Engineer: The target is a pyridoxamine 5'-phosphate oxidase N-terminal domain-containing protein from Actinomycetota.

Target sequence: MTEPLPANVRAFVEAQPVGILATTRPDGSIRQSLVYHVLDGDRIEISTLGSRAKARDVARIGRASYCVPAHERPFASVTLEGPARIVTEGAGAITTALFGKIFGTPPDPPLTDEAVAAMDRVILELTVARAYGASYLPED

Starting nanobody, numbered sequentially: DVQLQESGGGLVQAGGSLRLSCAASGSILHFLLMGWWRQAPGKEREFVARIKVNRSPELADSVKGRFTISIDSAENTLALQMNRLKPEDTAVYYCFAIDDNNYWGQGTQVTVSS

Modelled complex:
């Protein structure tokens, strides 16, 4: 059983717009990508395209690392690691939530799984098994 | 990788028209947002027009009624039709898109002479 993220870590991750996703290339080297995210429970949800290299890396390896930096001073960060997978069920709702985070207003009408699938959209989902760097966050 | 490339810029007399195009390396229909921003010398980049998925086009107040933004699915391009151009429209025009992050084109110069 994975323990829930501490409240200060959760609040920090939810407040940041982007993070740096690290995945493994076919040759074993590291790929890094800046991406938008939402946090749902202990899962990081990233809406991307199924054809993107980061999505293919995760489909092949099943793991990822995600560093969430502070967008302003004081500069802190949290690194989240764990199993990762590509999912399509529920992708409409997750992309709708992400759109709302990015643009301040969700799409109207909300995106359906069918609509996002037609756009080649998938969710890269990281289940947080490990979090570190949090000791530098403010307690409140 | 996402690549965006603008074309169609140039020199035009005030009152004239230009059509800008932005080509994307992947399907243009897959983005959550496509749009145009511009930057005049010594100024910050400013919003011109955008299309978000499931939303009507939005244009900056300064260009409403003169500019039209559209997606050409067959050509896989984003277009900006600019009519009744004014000297204050002189700027580098950038294609912009959002997918899993923000992506910018290299820019194309538009110069409107009086």
């Amino acid at each position: 059983m994975t323990e829930p993220l501490p409240a200060n870590v959760r609040a920090f991750v939810e407040a940041q717009p982007v993070g740096i996703l690290a995945t493994t290339r076919p040759d074993g080297s590291i790929r890094q990508s800046l991406v938008y995210h939402v946090l749902d429970g202990d899962r990081i949800e990233i809406s991307t395209l199924g054809s993107r290299a980061k999505a293919r890396d995760v489909a092949r390896i099943g793991r990822a690392s995600y560093c969430v930096p502070a967008h302003e001073r004081p500069f802190a960060s949290v690194t989240l690691e764990g199993p990762a997978r590509i999912v399509t069920e529920g992708a409409g709702a997750i992309t709708t939530a992400l759109f709302g985070k990015i643009f301040g207003t969700p799409p109207d009408p909300p995106l359906t799984d069918e609509a996002v699938a037609a756009m080649d959209r998938v969710i890269l989902e990281l289940t947080v098994a490990r979090a570190y760097g949090a000791s530098y966050l403010p307690e409140d | 990788d996402v690549q965006l490339q603008e074309s169609g810029g140039g020199l035009v007399q005030a009152g004239g028209s230009l059509r800008l195009s932005c080509a994307a390396s992947g399907s243009i229909l897959h983005f959550l947002l496509m749009g145009w921003w511009r930057q005049a010398p010594g100024k910050e980049r400013e919003f011109v027009a955008r299309i978000k998925v499931n939303r009507s086009p939005e244009l900056a107040d300064s260009v409403k009624g003169r500019f039209t933004i559209s997606i050409d699915s067959a050509e896989n391009t984003l277009a900006l039709q600019m009519n009744r151009l004014k000297p204050e429209d002189t700027a580098v025009y950038y294609c912009f898109a959002i997918d899993d992050n923000n992506y910018w084109g290299q820019g194309t110069q538009v110069t409107v002479s009086s």

All structures and binding effects here are computed predictions, not measurements.

Assume R55A/D100Y is introduced. Binder R55 grazes target T105, P106 and D108, while binder D100 hydrogen-bonds to target Y36 and T48 and salt-bridges K54. Is binding predicted to drop?

Analyst: Yes, it is predicted to drop sharply, and no reliable pose emerges. Tyrosine may fit poorly where a small acid pairs with lysine, though either substitution could be responsible.

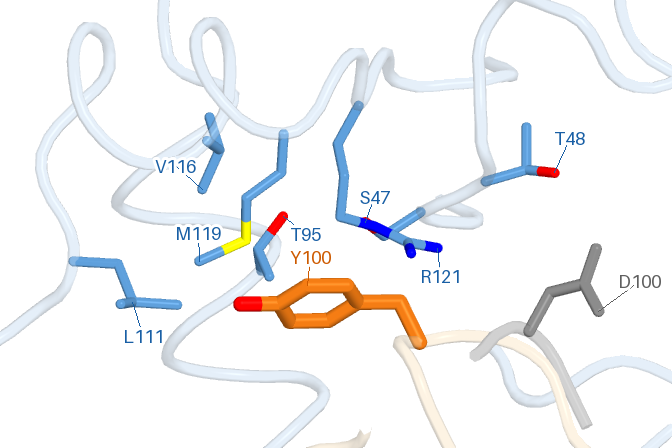
D100Y near target T48 and R121, with the old side chain gray, the new one orange and target residues blue. Throughout, dashed lines are the polar contacts of just the one model drawn; only those that persist from model to model count as bonds in the text.

Engineer: Binder L32 touches target R121, binder L33 target F103, and binder K52 target F99 and F103. Would L32N/L33Y/K52L be a gain or a loss?

Analyst: A large predicted loss, with no dependable pose to inspect. Making both leucines more polar may spoil hydrophobic packing.

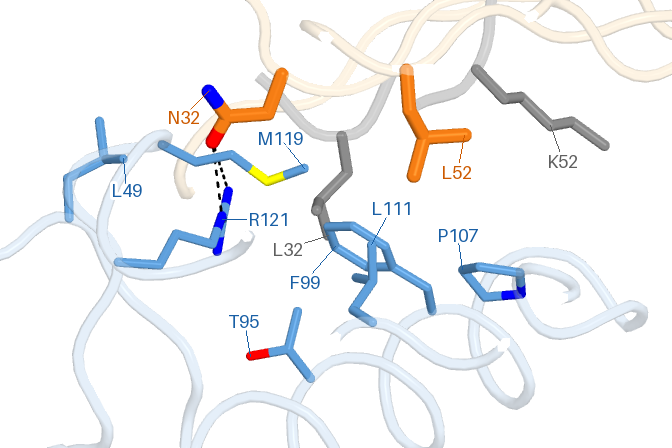
L32N and K52L near target F99 and R121.

Engineer: Binder K52 meets those two phenylalanines, and binder N102 hydrogen-bonds to target Y36. In the model, does K52R/N102D tighten or loosen the complex?

Analyst: It tightens the modelled complex and becomes the current lead. The arginine keeps target F99 and the aspartate keeps Y36. Binder N54 gains target P107 and a backbone bond to D108, while binder V53 loses target M119. The added acid may suit the target's nearby basic residues, but neither substitution is isolated.

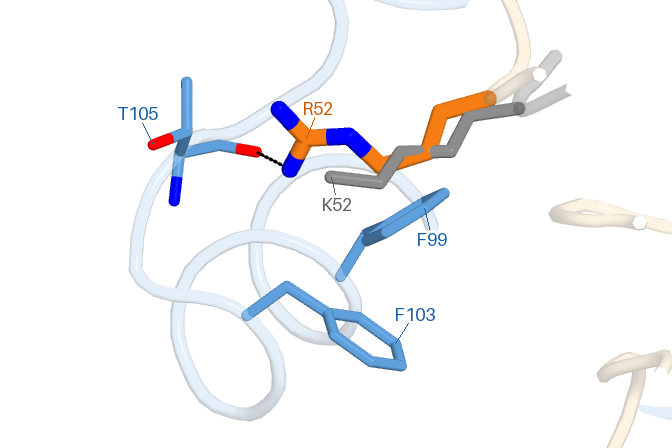
K52R beside target F99, F103 and T105.

Engineer: Binder H30 rests on target L49 and M119, binder R55 on target T105 and P107, and binder I98 on target Y36 and F103. Is H30N/R55K/I98V binding stronger or weaker?

Analyst: Neither; it is predicted to be about equal, so the lead stays. Asparagine and valine preserve the packing, suggesting smaller residues suffice. The lysine only brushes target T105.

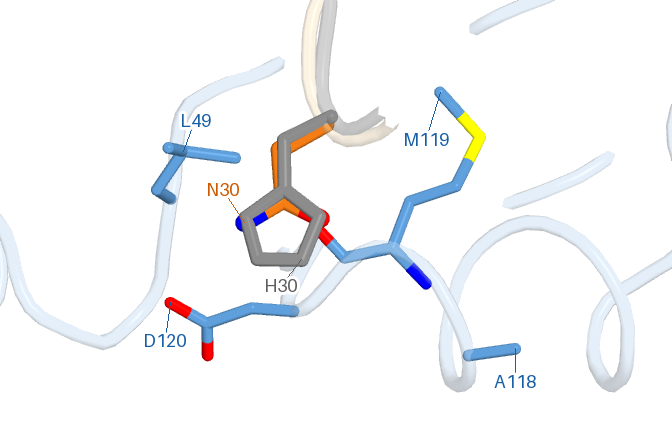
H30N beside target L49 and M119.

Engineer: Assume D100A/N101Q. Binder D100 now salt-bridges target R52 and K54, and binder N101 hydrogen-bonds to the backbone of target L34. Is binding predicted to drop?

Analyst: Yes, it is predicted to drop. Alanine keeps the backbone bond to target Y36 but loses both salt bridges and the T48 bond, and glutamine loses the L34 bond. The missing carboxylate is the likelier cause.

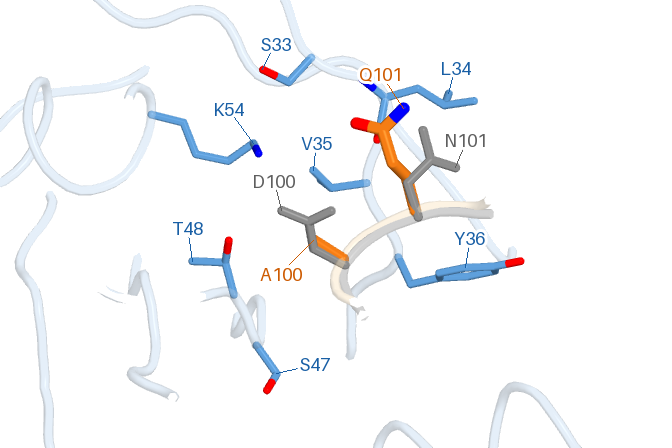
D100A/N101Q near target L34, Y36, T48 and K54.

Engineer: With binder I98 against target Y36 and F103, and binder N101 bonded to target L34, would I98V/N101G be a gain or a loss?

Analyst: A predicted gain, making this the current lead. Valine keeps both aromatic contacts, glycine makes little contact, and binder D100 adds packing against target K54. Glycine may let CDR3 settle better, although valine could contribute.

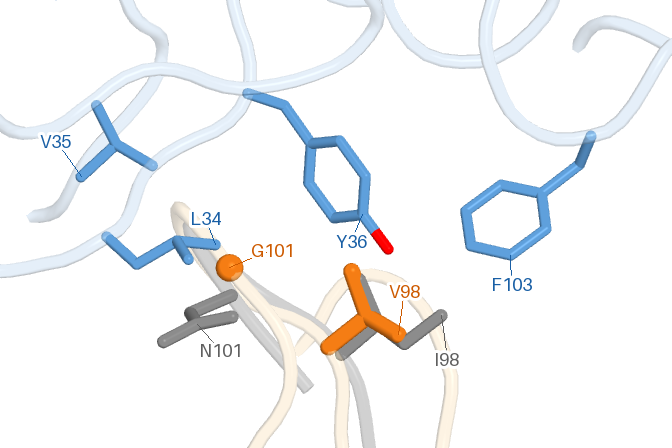
I98V/N101G near target L34, Y36 and F103.

Engineer: Binder F31 skims target R52, M119 and R121, and binder V53 sits against target P107 and L111. Does F31Y/V53G tighten or loosen the modelled complex?

Analyst: It loosens the modelled complex greatly. Tyrosine stays peripheral, glycine has no lasting contact, and binder N54 loses its bonds to target D108 and P109. Removing valine probably leaves CDR2 less well supported.

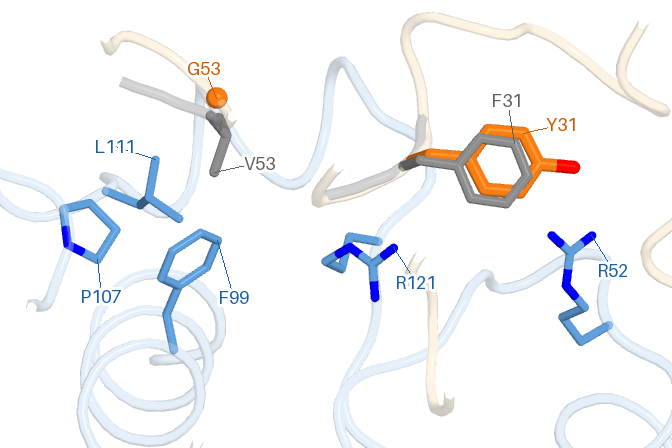
F31Y/V53G near target R52, P107 and L111.

Engineer: Binder H30 bonds to the backbone of target M119, and binder D99 salt-bridges target R52 and R121. Pick the word for H30N/D99S: stronger or weaker?

Analyst: Neither; predicted binding is about equal. The M119 bond goes, but serine hydrogen-bonds to target R121, and binder D100 and Y103 engage target R52. These may offset the lost salt bridges.

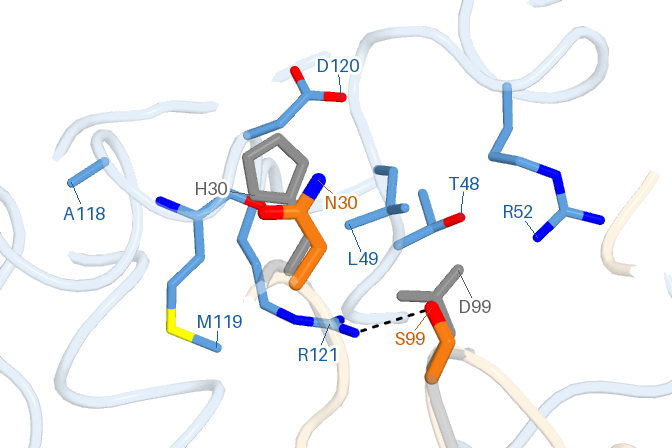
H30N/D99S near target R52, M119 and R121.

Engineer: Assume L29H/H30N/D99S, the same pair plus a substitution at binder L29, which grazes target M119. Is binding predicted to drop?

Analyst: No, it is predicted to stay level, leaving the lead unchanged. Histidine also just grazes target M119, so this position seems to contribute little.

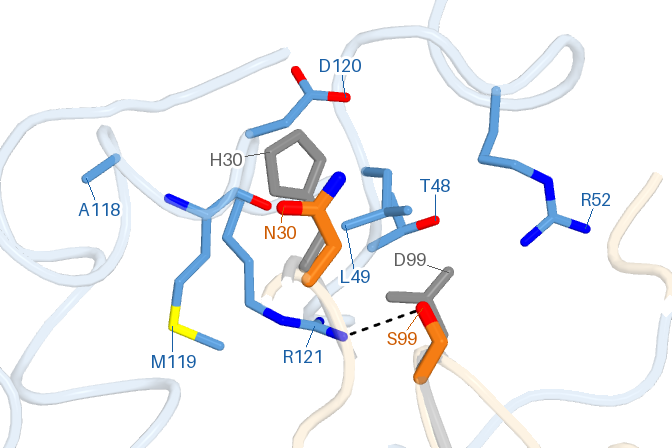
H30N and D99S near target L49, M119 and R121.

Engineer: Binder R55 lies on target T105 and P107 and bonds to the P106 backbone, while binder D99 has its two salt bridges. Would R55L/D99S be a gain or a loss?

Analyst: Neither one, by prediction, so it is not kept. Leucine meets target F99 and T105, and serine bonds to R121. These contacts plausibly compensate for the polar ones lost.

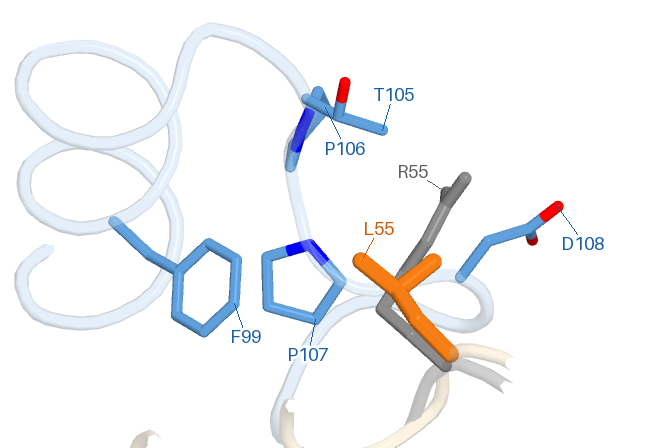
R55L beside target F99 and T105.

Engineer: Binder L32 nestles against target T95, F99 and R121, binder L29 brushes target M119, and binder R55 holds the target's T105–P107 loop. Does L29V/L32P/R55V tighten or loosen the complex?

Analyst: It loosens the computed complex greatly. Proline loses target T95, binder V55 makes no stable contact, and binder L33 and R52 both leave target F99. Proline may distort CDR1, compounding the lost loop contacts.

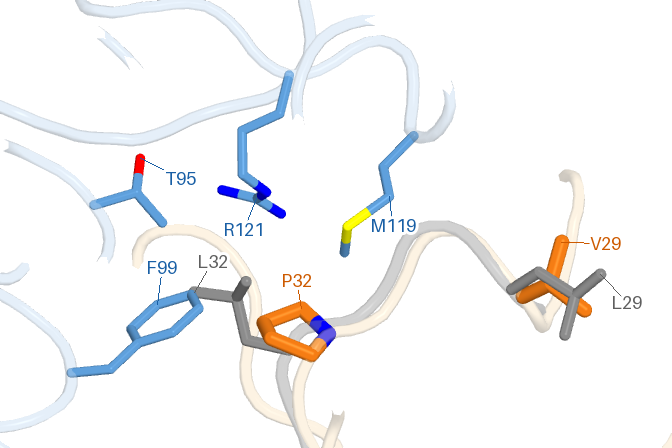
L32P and L29V near target T95, F99 and M119.

Engineer: F31Q/L32W replaces the binder's lightly engaged F31 and that same well-packed L32. Stronger or weaker?

Analyst: Much weaker, by prediction. Glutamine only skims target R52, tryptophan retains just F99, and binder L33, V53 and N54 each lose packing. The bulky ring may push its neighbours away.

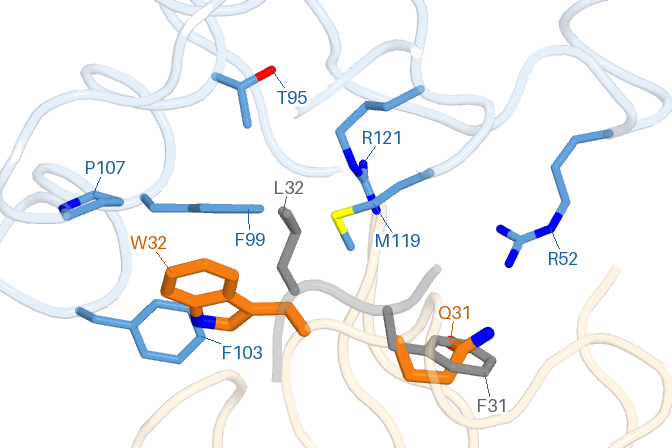
F31Q/L32W near target R52, T95 and F99.

Engineer: Assume H30Y/F31E. Binder H30 hydrogen-bonds to target M119 and R121, and binder F31 lightly touches target R52. Is binding predicted to drop?

Analyst: Yes, it is predicted to drop, even though glutamate salt-bridges target R52 and tyrosine adds D120. The M119 bond disappears, but H30N variants lose it harmlessly, so the contacts leave this result unexplained.

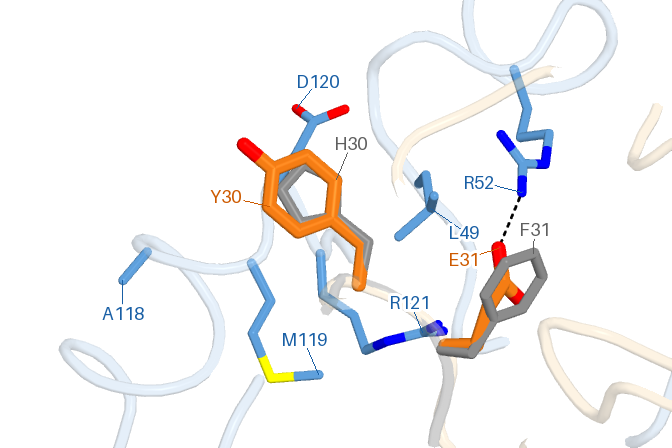
H30Y/F31E near target R52, M119 and D120.

Engineer: Binder L32 contacts target T95, F99 and R121, binder R55 the target's T105–P107 loop, and binder Y103 just reaches target K54. Would L32P/R55Y/Y103R be a gain or a loss?

Analyst: A predicted loss. The new tyrosine packs broadly along that loop, but proline keeps only target F99, and the new arginine approaches target R52 and K54. Charge repulsion and a disturbed CDR1 may outweigh the added packing.

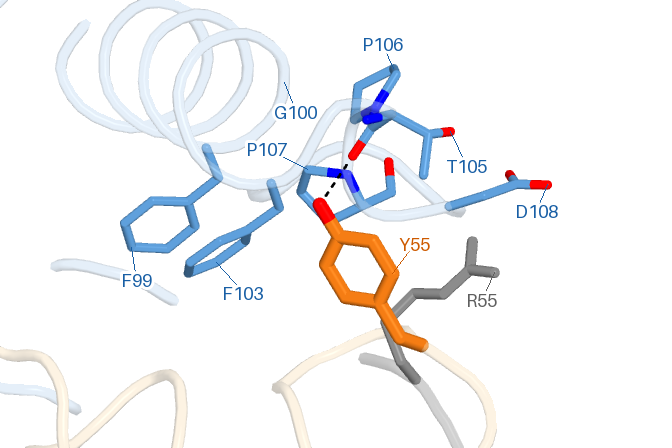
R55Y beside target F103, T105, P106 and P107.

Engineer: Binder L33 touches target F99 and F103, binder D100 bonds to target Y36, T48 and K54, and binder D102 to target Y36. Does L33I/D100S/D102I tighten or loosen the complex?

Analyst: It loosens the modelled complex greatly, leaving no trustworthy pose. Removing both acids near a basic patch is a plausible cause, though the individual effects cannot be separated.

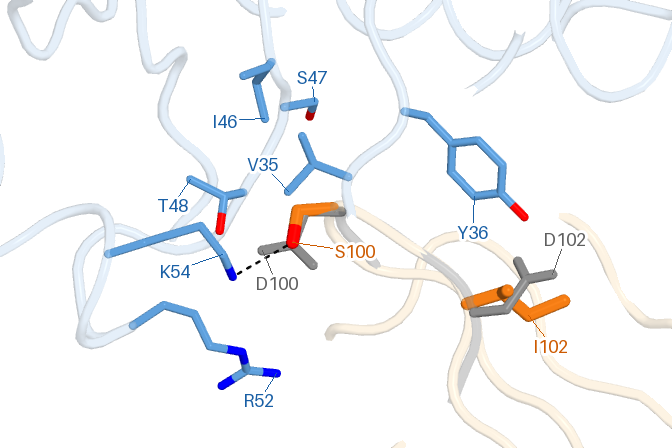
D100S and D102I near target Y36, T48, R52 and K54.

Engineer: Binder L33 rests on those phenylalanines, R55 on the target loop, and D99 pairs with target R52 and R121. Pick the word for L33M/R55L/D99S: stronger or weaker?

Analyst: Stronger, by prediction, and it becomes the current lead. Methionine contacts target F103, leucine meets F99 and P107, and serine bonds to R121. Binder R52 gains target F103, while binder L32 loses target T95 and F99. Since R55L/D99S alone is level, L33M makes the difference in this combination, perhaps because its flexible chain lets neighbours repack.

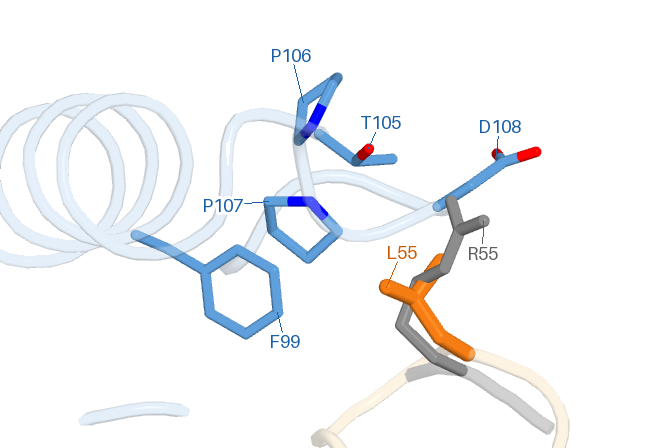
R55L beside target F99 and P107.

Engineer: Assume L32Q/N54V. Binder L32 leans on target R121, and binder N54 packs along target P107–P109, bonding to the backbone there. Is binding predicted to drop?

Analyst: Yes, it is predicted to drop steeply, with no reliable pose. Valine cannot supply asparagine's side-chain hydrogen bond, and glutamine may be too polar to replace leucine.

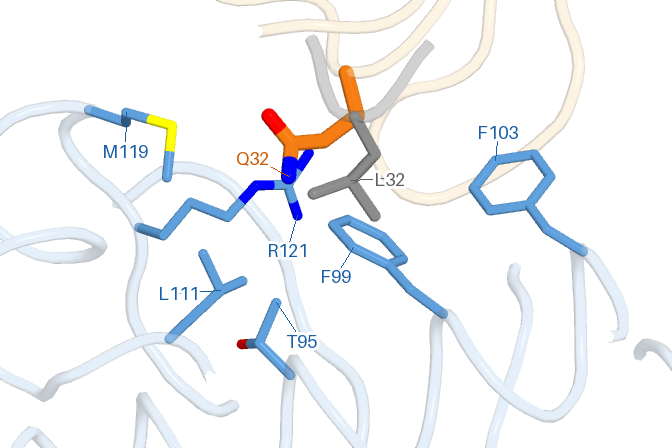
L32Q near target T95, F99 and R121.

Engineer: Which design is best overall?

Analyst: The one carrying L33M/K52R/R55L/I98V/D99S/N101G/N102D, which is predicted to bind far better than the start.

Final sequence: DVQLQESGGGLVQAGGSLRLSCAASGSILHFLMMGWWRQAPGKEREFVARIRVNLSPELADSVKGRFTISIDSAENTLALQMNRLKPEDTAVYYCFAVSDGDYWGQGTQVTVSS

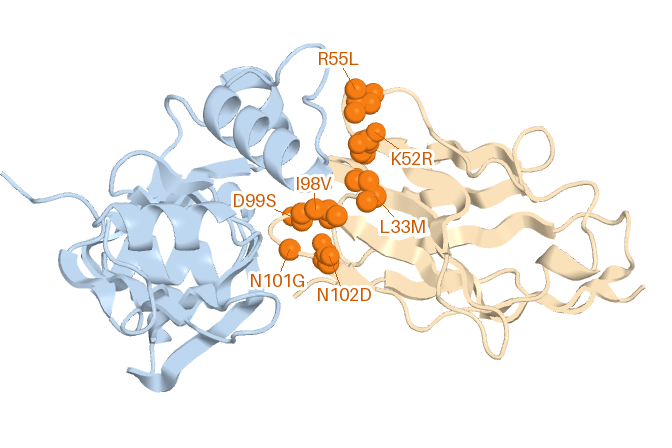
The final complex, with the target pale blue, the binder pale orange and side chains that differ from the start as orange spheres.

Engineer: What does this target want from a binder?

Analyst: The predictions favor an aspartate at binder position 100, facing target T48, R52 and K54, with its backbone bonded to Y36. Around it, binder V98 and D102 engage target Y36, and glycine suits binder position 101. Binder position 99 can reach target R121 with either aspartate or serine.

The target's F99 and F103 favor flexible side chains with hydrocarbon surface, supplied by binder M33, R52 and L55. Binder N54 holds the backbone of target D108 and P109, probably supported by binder V53. Histidine or asparagine at binder position 30 covers target L49 and M119.

The predictions argue against adding positive charge beside target R52 and K54, and against replacing binder L32, V53, N54 or D100. Every variant that does so fares worse, although each also carries other substitutions.